Engineer: The target is nucleoside 2-deoxyribosyltransferase from Caballeronia sordidicola, and the site is a strand flanked by helices.

Target sequence: MEQCGASPSEAARIIDRAIFALDTYQLLRCCDVVVANLNGRVPDEGTIVEATLAWHSGKPLVLYKTDVRSMLGGSDNPMVTGLGDFESINDLSALPAAVERVVAIHSSEKLSETMEFGASIAALRDKNDSVCAVAAVLYQNKHPKK

Starting minibinder, 63 residues: MARKPRVQFYSDSSNRRAAFLGLLRDRPLTEDERLYLEAKPILESLPGGPFRVEPTPATARLQ

In silico complex, binder last:
């Protein structure tokens, strides 16, 4: 590893690059479903990164969280809960059904669907507040003009 | 016939460097390892469960 006399800080950086590369390779190329445990007072930042990479790559993803405080609304972050399509399991006994569900969904379409919804909201926000823009998009989806 | 879908578990990234360097010998199980061990029988239980639990670099000492 330190074949060229790399300093301790240079060797540490090389190791950190290798960890990042190996872990992301395993995540993105060596599995079909990712399960991310979000338990804790603050979800683990590396786990959030891994869940985000899975979502962006269209990899089926299950979120696991037993903390009931998230059900009170004040502790849920939509940037995180959105990664699991606003669903999670709270008991590992639900894991087989949850994995079957996310495999059956075409997770590769989630990015494009999210972009379409976001673009529709953005197009209406310049003339409406955010809530009105969301309401208008939802009305259009129920009453397509064709 | 068809291969079982491979499932990976991610829980706590604080031990990834130690796992990579082989420094977890004789240390208690990490949260990545606990989740892996708890979930594996649930997903791979009978009859012929449709899923296979895939280890990650974080669980390498467990094979």

How do they meet?

Analyst: Every structure and binding outcome here is computed, not measured. The binder's first strand pairs with target Asp32 to Asn37 through backbone hydrogen bonds. Its first helix lies against target Ile15 to Asp23, and its second against target Leu92, Leu95 and Pro96.

Engineer: What does leucine in place of the binder's Phe9 do?

Analyst: It is expected to help, and this mutant becomes the best design so far. The smaller strand residue keeps target Val35 but gives up Leu95, while binder Leu43 reaches target Val99. Leucine may let its neighbours settle more comfortably.

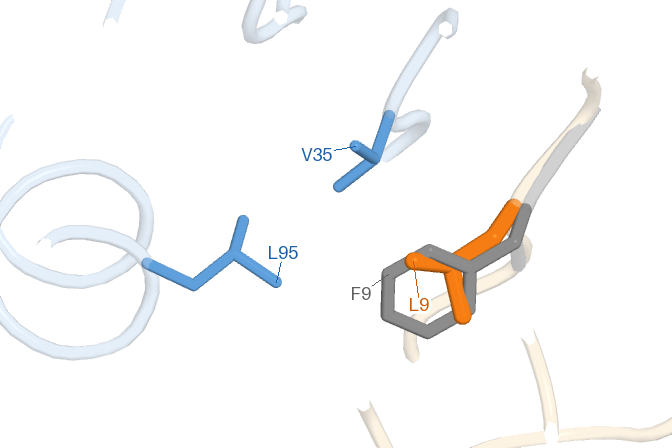
Leucine in place of Phe9, with the old side chain gray, the new one orange, and target Val35 and Leu95 blue. These views use one predicted model apiece and draw its polar contacts as dashes; the text goes by what most predictions agree on, which may be fewer bonds.

Engineer: On that design, what about tyrosine in place of Arg6, valine in place of Tyr10 and lysine in place of Glu38?

Analyst: Predicted affinity is far lower. The strand stays paired, but position 6 loses its salt bridge to target Asp32, and position 10 no longer reaches target Leu27 and Val34. Lys38 still touches target Leu92. Either strand loss could matter.

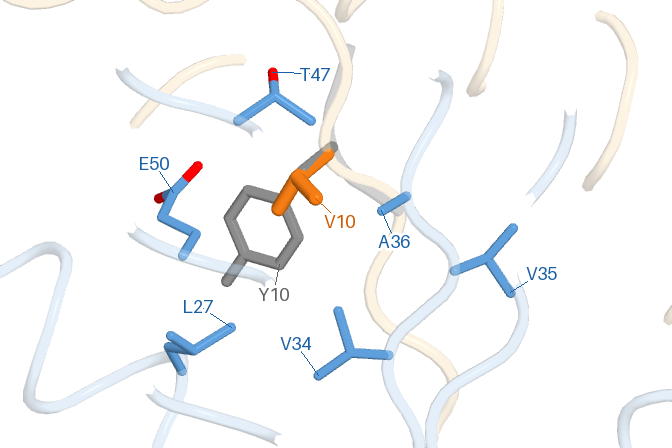
Valine in place of Tyr10, near target Leu27, Val34, Ala36 and Glu50.

Engineer: Histidine in place of both Arg6 and Leu35, with alanine in place of Leu43?

Analyst: This mutant is far less likely to bind, by the model, and has no reliable placement. Arg6 pairs with target Asp32 and the second-helix leucines cover the patch around target Leu92 and Leu95, so both charge pairing and hydrophobic burial probably suffer.

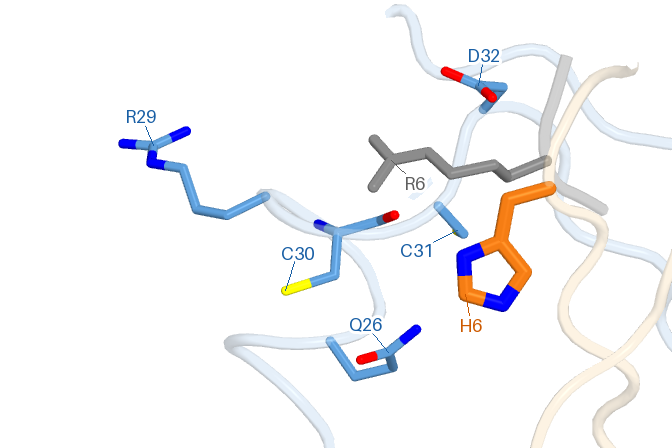
Histidine in place of Arg6, near target Cys30, Cys31 and Asp32.

Engineer: Proline in place of Arg16, leucine in place of Phe51 and aspartate in place of Glu54?

Analyst: They are expected to hurt badly, leaving the binding geometry uncertain. Proline cannot make Arg16's salt bridges to target Asp23 and Glu50, and may distort the first helix. Phe51's packing around target Val99 is also at risk, whereas Glu54 only grazes the target.

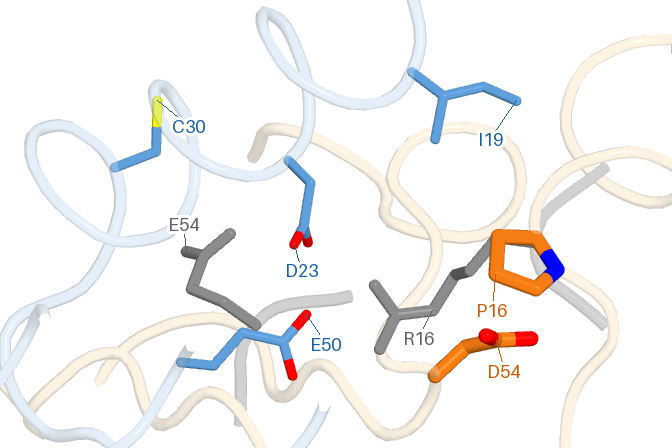
Proline in place of Arg16 and aspartate in place of Glu54, with target Ile19, Asp23, Cys30 and Glu50.

Engineer: Asparagine in place of Ser13, glutamate in place of Arg16 and phenylalanine in place of Leu35?

Analyst: These are predicted to destabilize the complex greatly. Loop position 13 loses its hydrogen bonds to target Asp44 and Gly46, and position 16 trades salt bridges for likely repulsion from target Asp23. Phe35 touches more of the target, apparently without compensating.

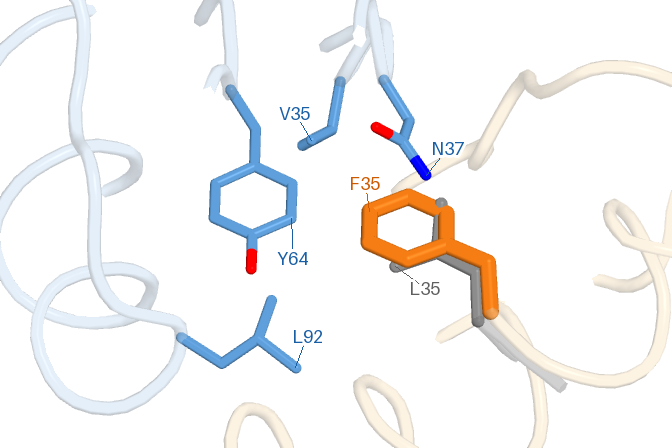
Phenylalanine in place of Leu35, with target Val35, Asn37, Tyr64 and Leu92.

Engineer: Arginine in place of Gln8, leucine in place of Arg27 and alanine in place of Pro57?

Analyst: Predicted affinity is lower. Arg8 adds a hydrogen bond to target Cys30's backbone, and position 27 has no stable contact either way. In its loop, Ala57 exchanges packing against target Leu22, Asp23 and Gln26 for a backbone hydrogen bond, possibly a poor trade.

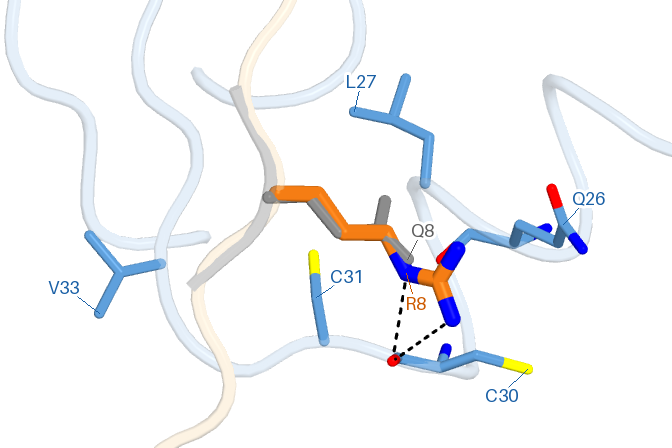
Arginine in place of Gln8, near target Gln26, Cys30 and Cys31.

Engineer: Arginine in place of both Gln8 and Pro50, with isoleucine in place of Pro57?

Analyst: Predicted affinity is higher, and all three join Leu9 in the best design so far. Arg8 again bonds to target Cys30, Arg50 gives a previously unengaged loop position a salt bridge to target Glu100, and Ile57 lies against target Ile19, Leu22 and Asp23. Since the previous mutant also has Arg8, the loop substitutions seem the likelier contributors.

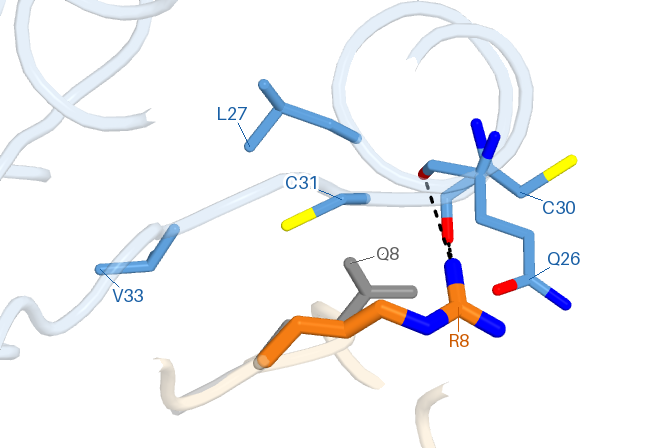
Arginine in place of Gln8, with target Gln26, Leu27, Cys30, Cys31 and Val33.

Engineer: From there, lysine in place of both Arg3 and Val7, and leucine in place of Tyr10?

Analyst: By the model, binding is far less likely, and no dependable arrangement emerges. Arg3 has no steady contact to lose. More plausibly, the trouble is a charge where Val7 meets target Val33, or the missing ring against target Leu27, Val34 and Glu50.

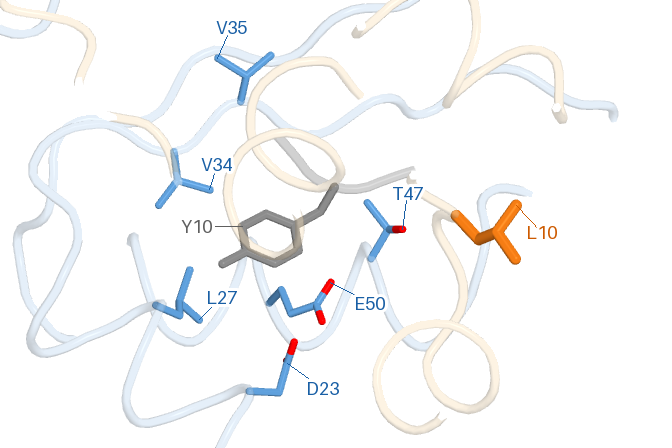
Leucine in place of Tyr10, overlaid on the earlier pose near target Leu27, Val34 and Glu50.

Engineer: Glycine in place of Ser13, lysine in place of Leu35 and isoleucine in place of Pro55?

Analyst: The set is expected to hurt severely, and its contacts cannot be trusted. Glycine lacks the hydroxyl that bonds to target Asp44, while lysine brings charge where leucine meets target Tyr64 and Leu92. Pro55 only brushes target Gln26.

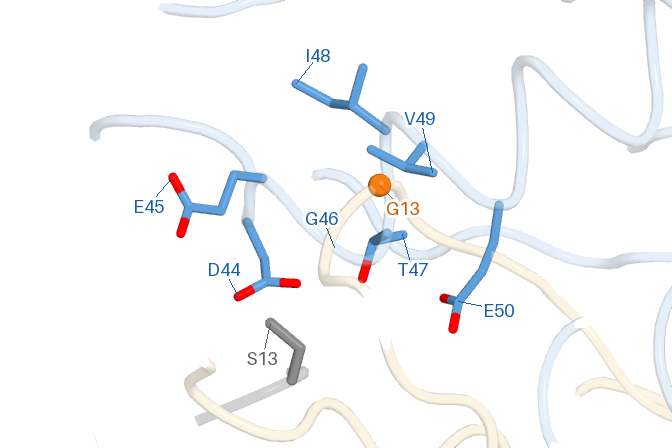
Glycine in place of Ser13, overlaid on the earlier pose near target Asp44, Gly46 and Thr47.

Engineer: Tryptophan in place of Tyr10, aspartate in place of Leu21 and valine in place of Leu43?

Analyst: Predicted affinity is much lower. The binder shifts, and position 10 moves from target Leu27, Val34 and Glu50 to Val35, Asn37 and Tyr64, perhaps because tryptophan is too bulky. Asp21 nearly loses target Ile15, and Val43 lets go of the patch around target Leu95.

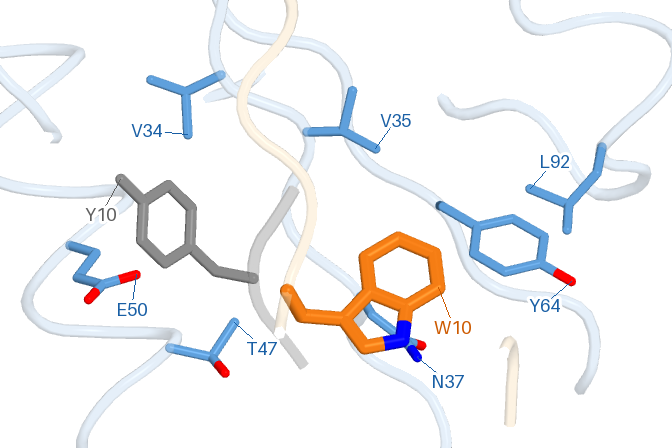
Tryptophan in place of Tyr10, with target Val35, Asn37, Glu50 and Tyr64.

Engineer: Alanine in place of Arg8, Leu46 and Ile57?

Analyst: Predicted affinity is about unchanged, so the mutant is not kept. Ala8 loses arginine's side-chain hydrogen bonds but preserves strand pairing, and Ala46 still touches target Pro96. Ala57 packs less widely but gains a backbone hydrogen bond to target Gln26. Gains and losses may cancel.

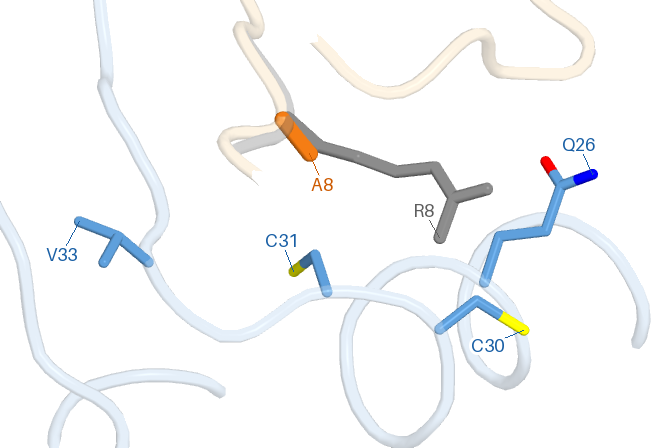
Alanine in place of Arg8, near target Gln26, Cys30, Cys31 and Val33.

Engineer: Histidine in place of Ser13, alone?

Analyst: It is expected to make little difference, and serine stays. The side-chain hydrogen bond to target Asp44 disappears, but the backbone one survives, and binder Arg8 gains a salt bridge to target Asp23. The hydroxyl seems dispensable here.

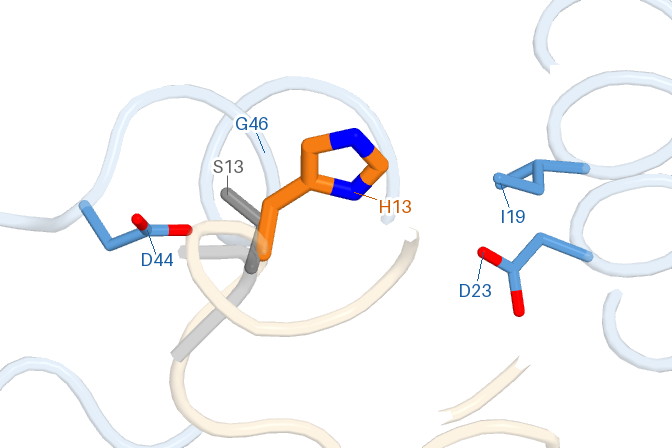
Histidine in place of Ser13, with target Ile19, Asp23, Asp44 and Gly46.

Engineer: Lysine in place of both Arg8 and Ser11, with leucine in place of Glu38?

Analyst: That is predicted to destabilize the complex sharply, with no convincing fit. Ser11 sits against target Asn37 and hydrogen-bonds to it, where a long lysine may lack room. The other substitutions could also contribute.

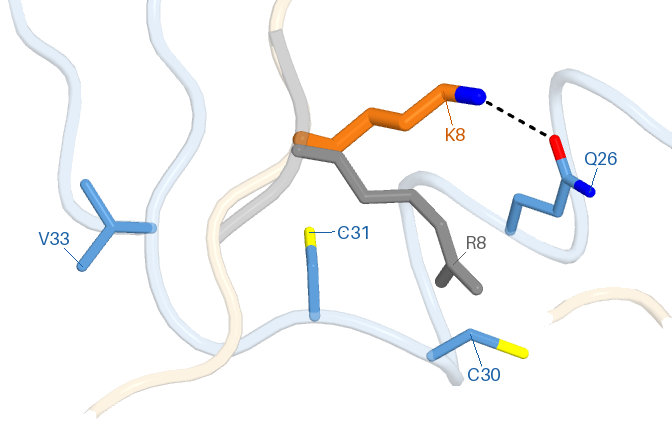
Lysine in place of Arg8, near target Gln26, Cys30 and Cys31.

Engineer: What about just proline in place of Ile57?

Analyst: Restoring the starting residue is expected to hurt greatly. Proline touches target Leu22 and Gln26 but misses Ile19 and Asp23. Isoleucine's reach appears valuable in this background, although alanine is tolerated alongside Ala8 and Ala46, so proline's rigid backbone may matter too.

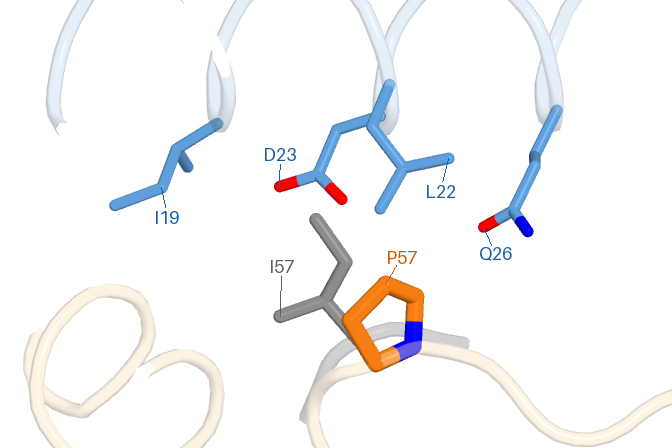
Proline in place of Ile57, with target Ile19, Leu22, Asp23 and Gln26.

Engineer: Lysine in place of Asp12, valine in place of Ile42 and arginine in place of Ile57?

Analyst: The model makes this mutant far less likely to bind and cannot place it reliably. Lysine might relieve Asp12's repulsion from target Asp44, but shorter reach toward target Leu92 and Pro96, or arginine's charge beside target Ile19 and Leu22, could outweigh that.

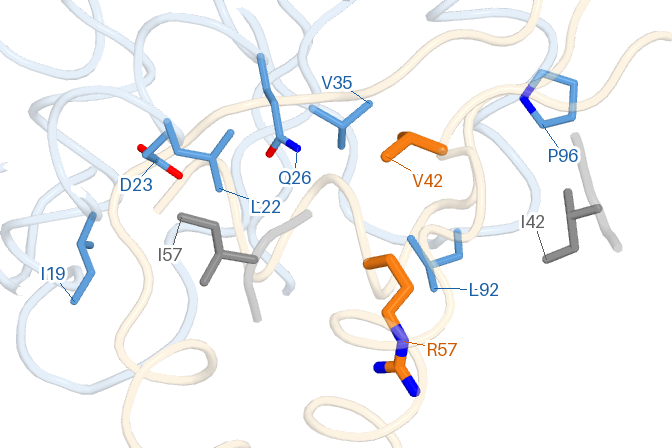
Arginine in place of Ile57 and valine in place of Ile42, overlaid on the earlier pose with target Ile19, Leu22, Leu92 and Pro96.

Engineer: Glutamate in place of Leu35, by itself?

Analyst: Predicted affinity is far lower, with no credible bound structure. Leucine rests against target Tyr64 and Leu92, and burying a carboxylate there probably costs too much. That also casts suspicion on the earlier histidine and lysine at this position.

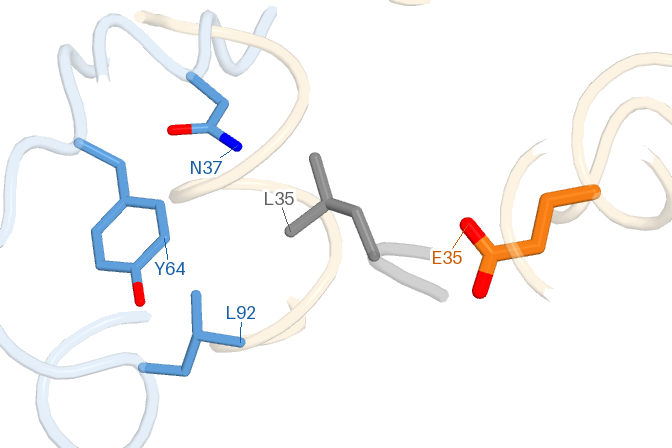
Glutamate in place of Leu35, overlaid on the earlier pose near target Asn37, Tyr64 and Leu92.

Engineer: Isoleucine in place of Pro5, with alanine in place of both Arg8 and Leu46?

Analyst: Together they are predicted to stabilize the complex, and all are kept. Pro5 only grazes target Asp32, while Ile5 also brushes target Val33, Val99 and Val103 and may suit a strand better. Ala8 retains strand pairing, Ala46 retains target Pro96, and binder Val7 reaches target Val99. No single substitution can take the credit.

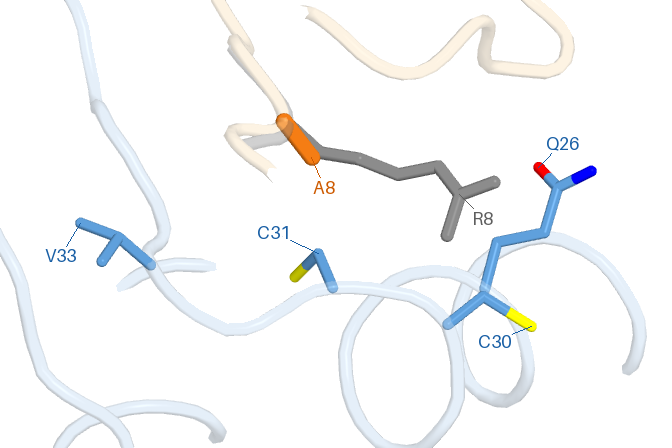
Alanine in place of Arg8, with target Gln26, Cys30, Cys31 and Val33.

Engineer: Which design is best overall?

Analyst: That last mutant, with far higher predicted affinity than the start. It carries Ile5, Ala8, Leu9, Ala46, Arg50 and Ile57.

Final sequence: MARKIRVALYSDSSNRRAAFLGLLRDRPLTEDERLYLEAKPILESAPGGRFRVEPTIATARLQ

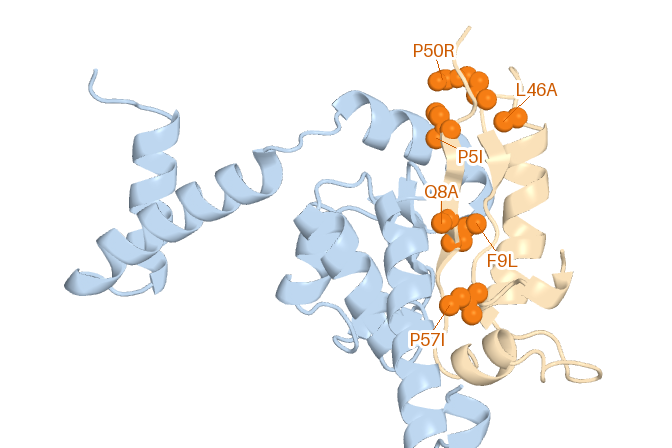
The final complex, with the target pale blue, the binder pale orange and side chains that differ from the start as orange spheres.

Engineer: What does this target want from a binder?

Analyst: The predictions favor a paired strand with leucine at binder position 9 and tyrosine at 10, while position 8 can be small. They favor hydrophobic side chains at 35, 42 and 43 against the target's Leu92 helix, and isoleucine at 57 against target Ile19 and Leu22. Around these, binder Arg6, Arg16 and Arg50 meet target carboxylates, while Ser11 and the backbone at 13 supply hydrogen bonds.

Support is clearest for Leu9, Leu35 and Ile57, each isolated by a single substitution; the other preferences rest mostly on contacts and combined changes. The predictions argue against charge at 35 and proline at 57 and, less certainly, against removing Arg6 or Arg16, resizing Tyr10 or shrinking Leu43.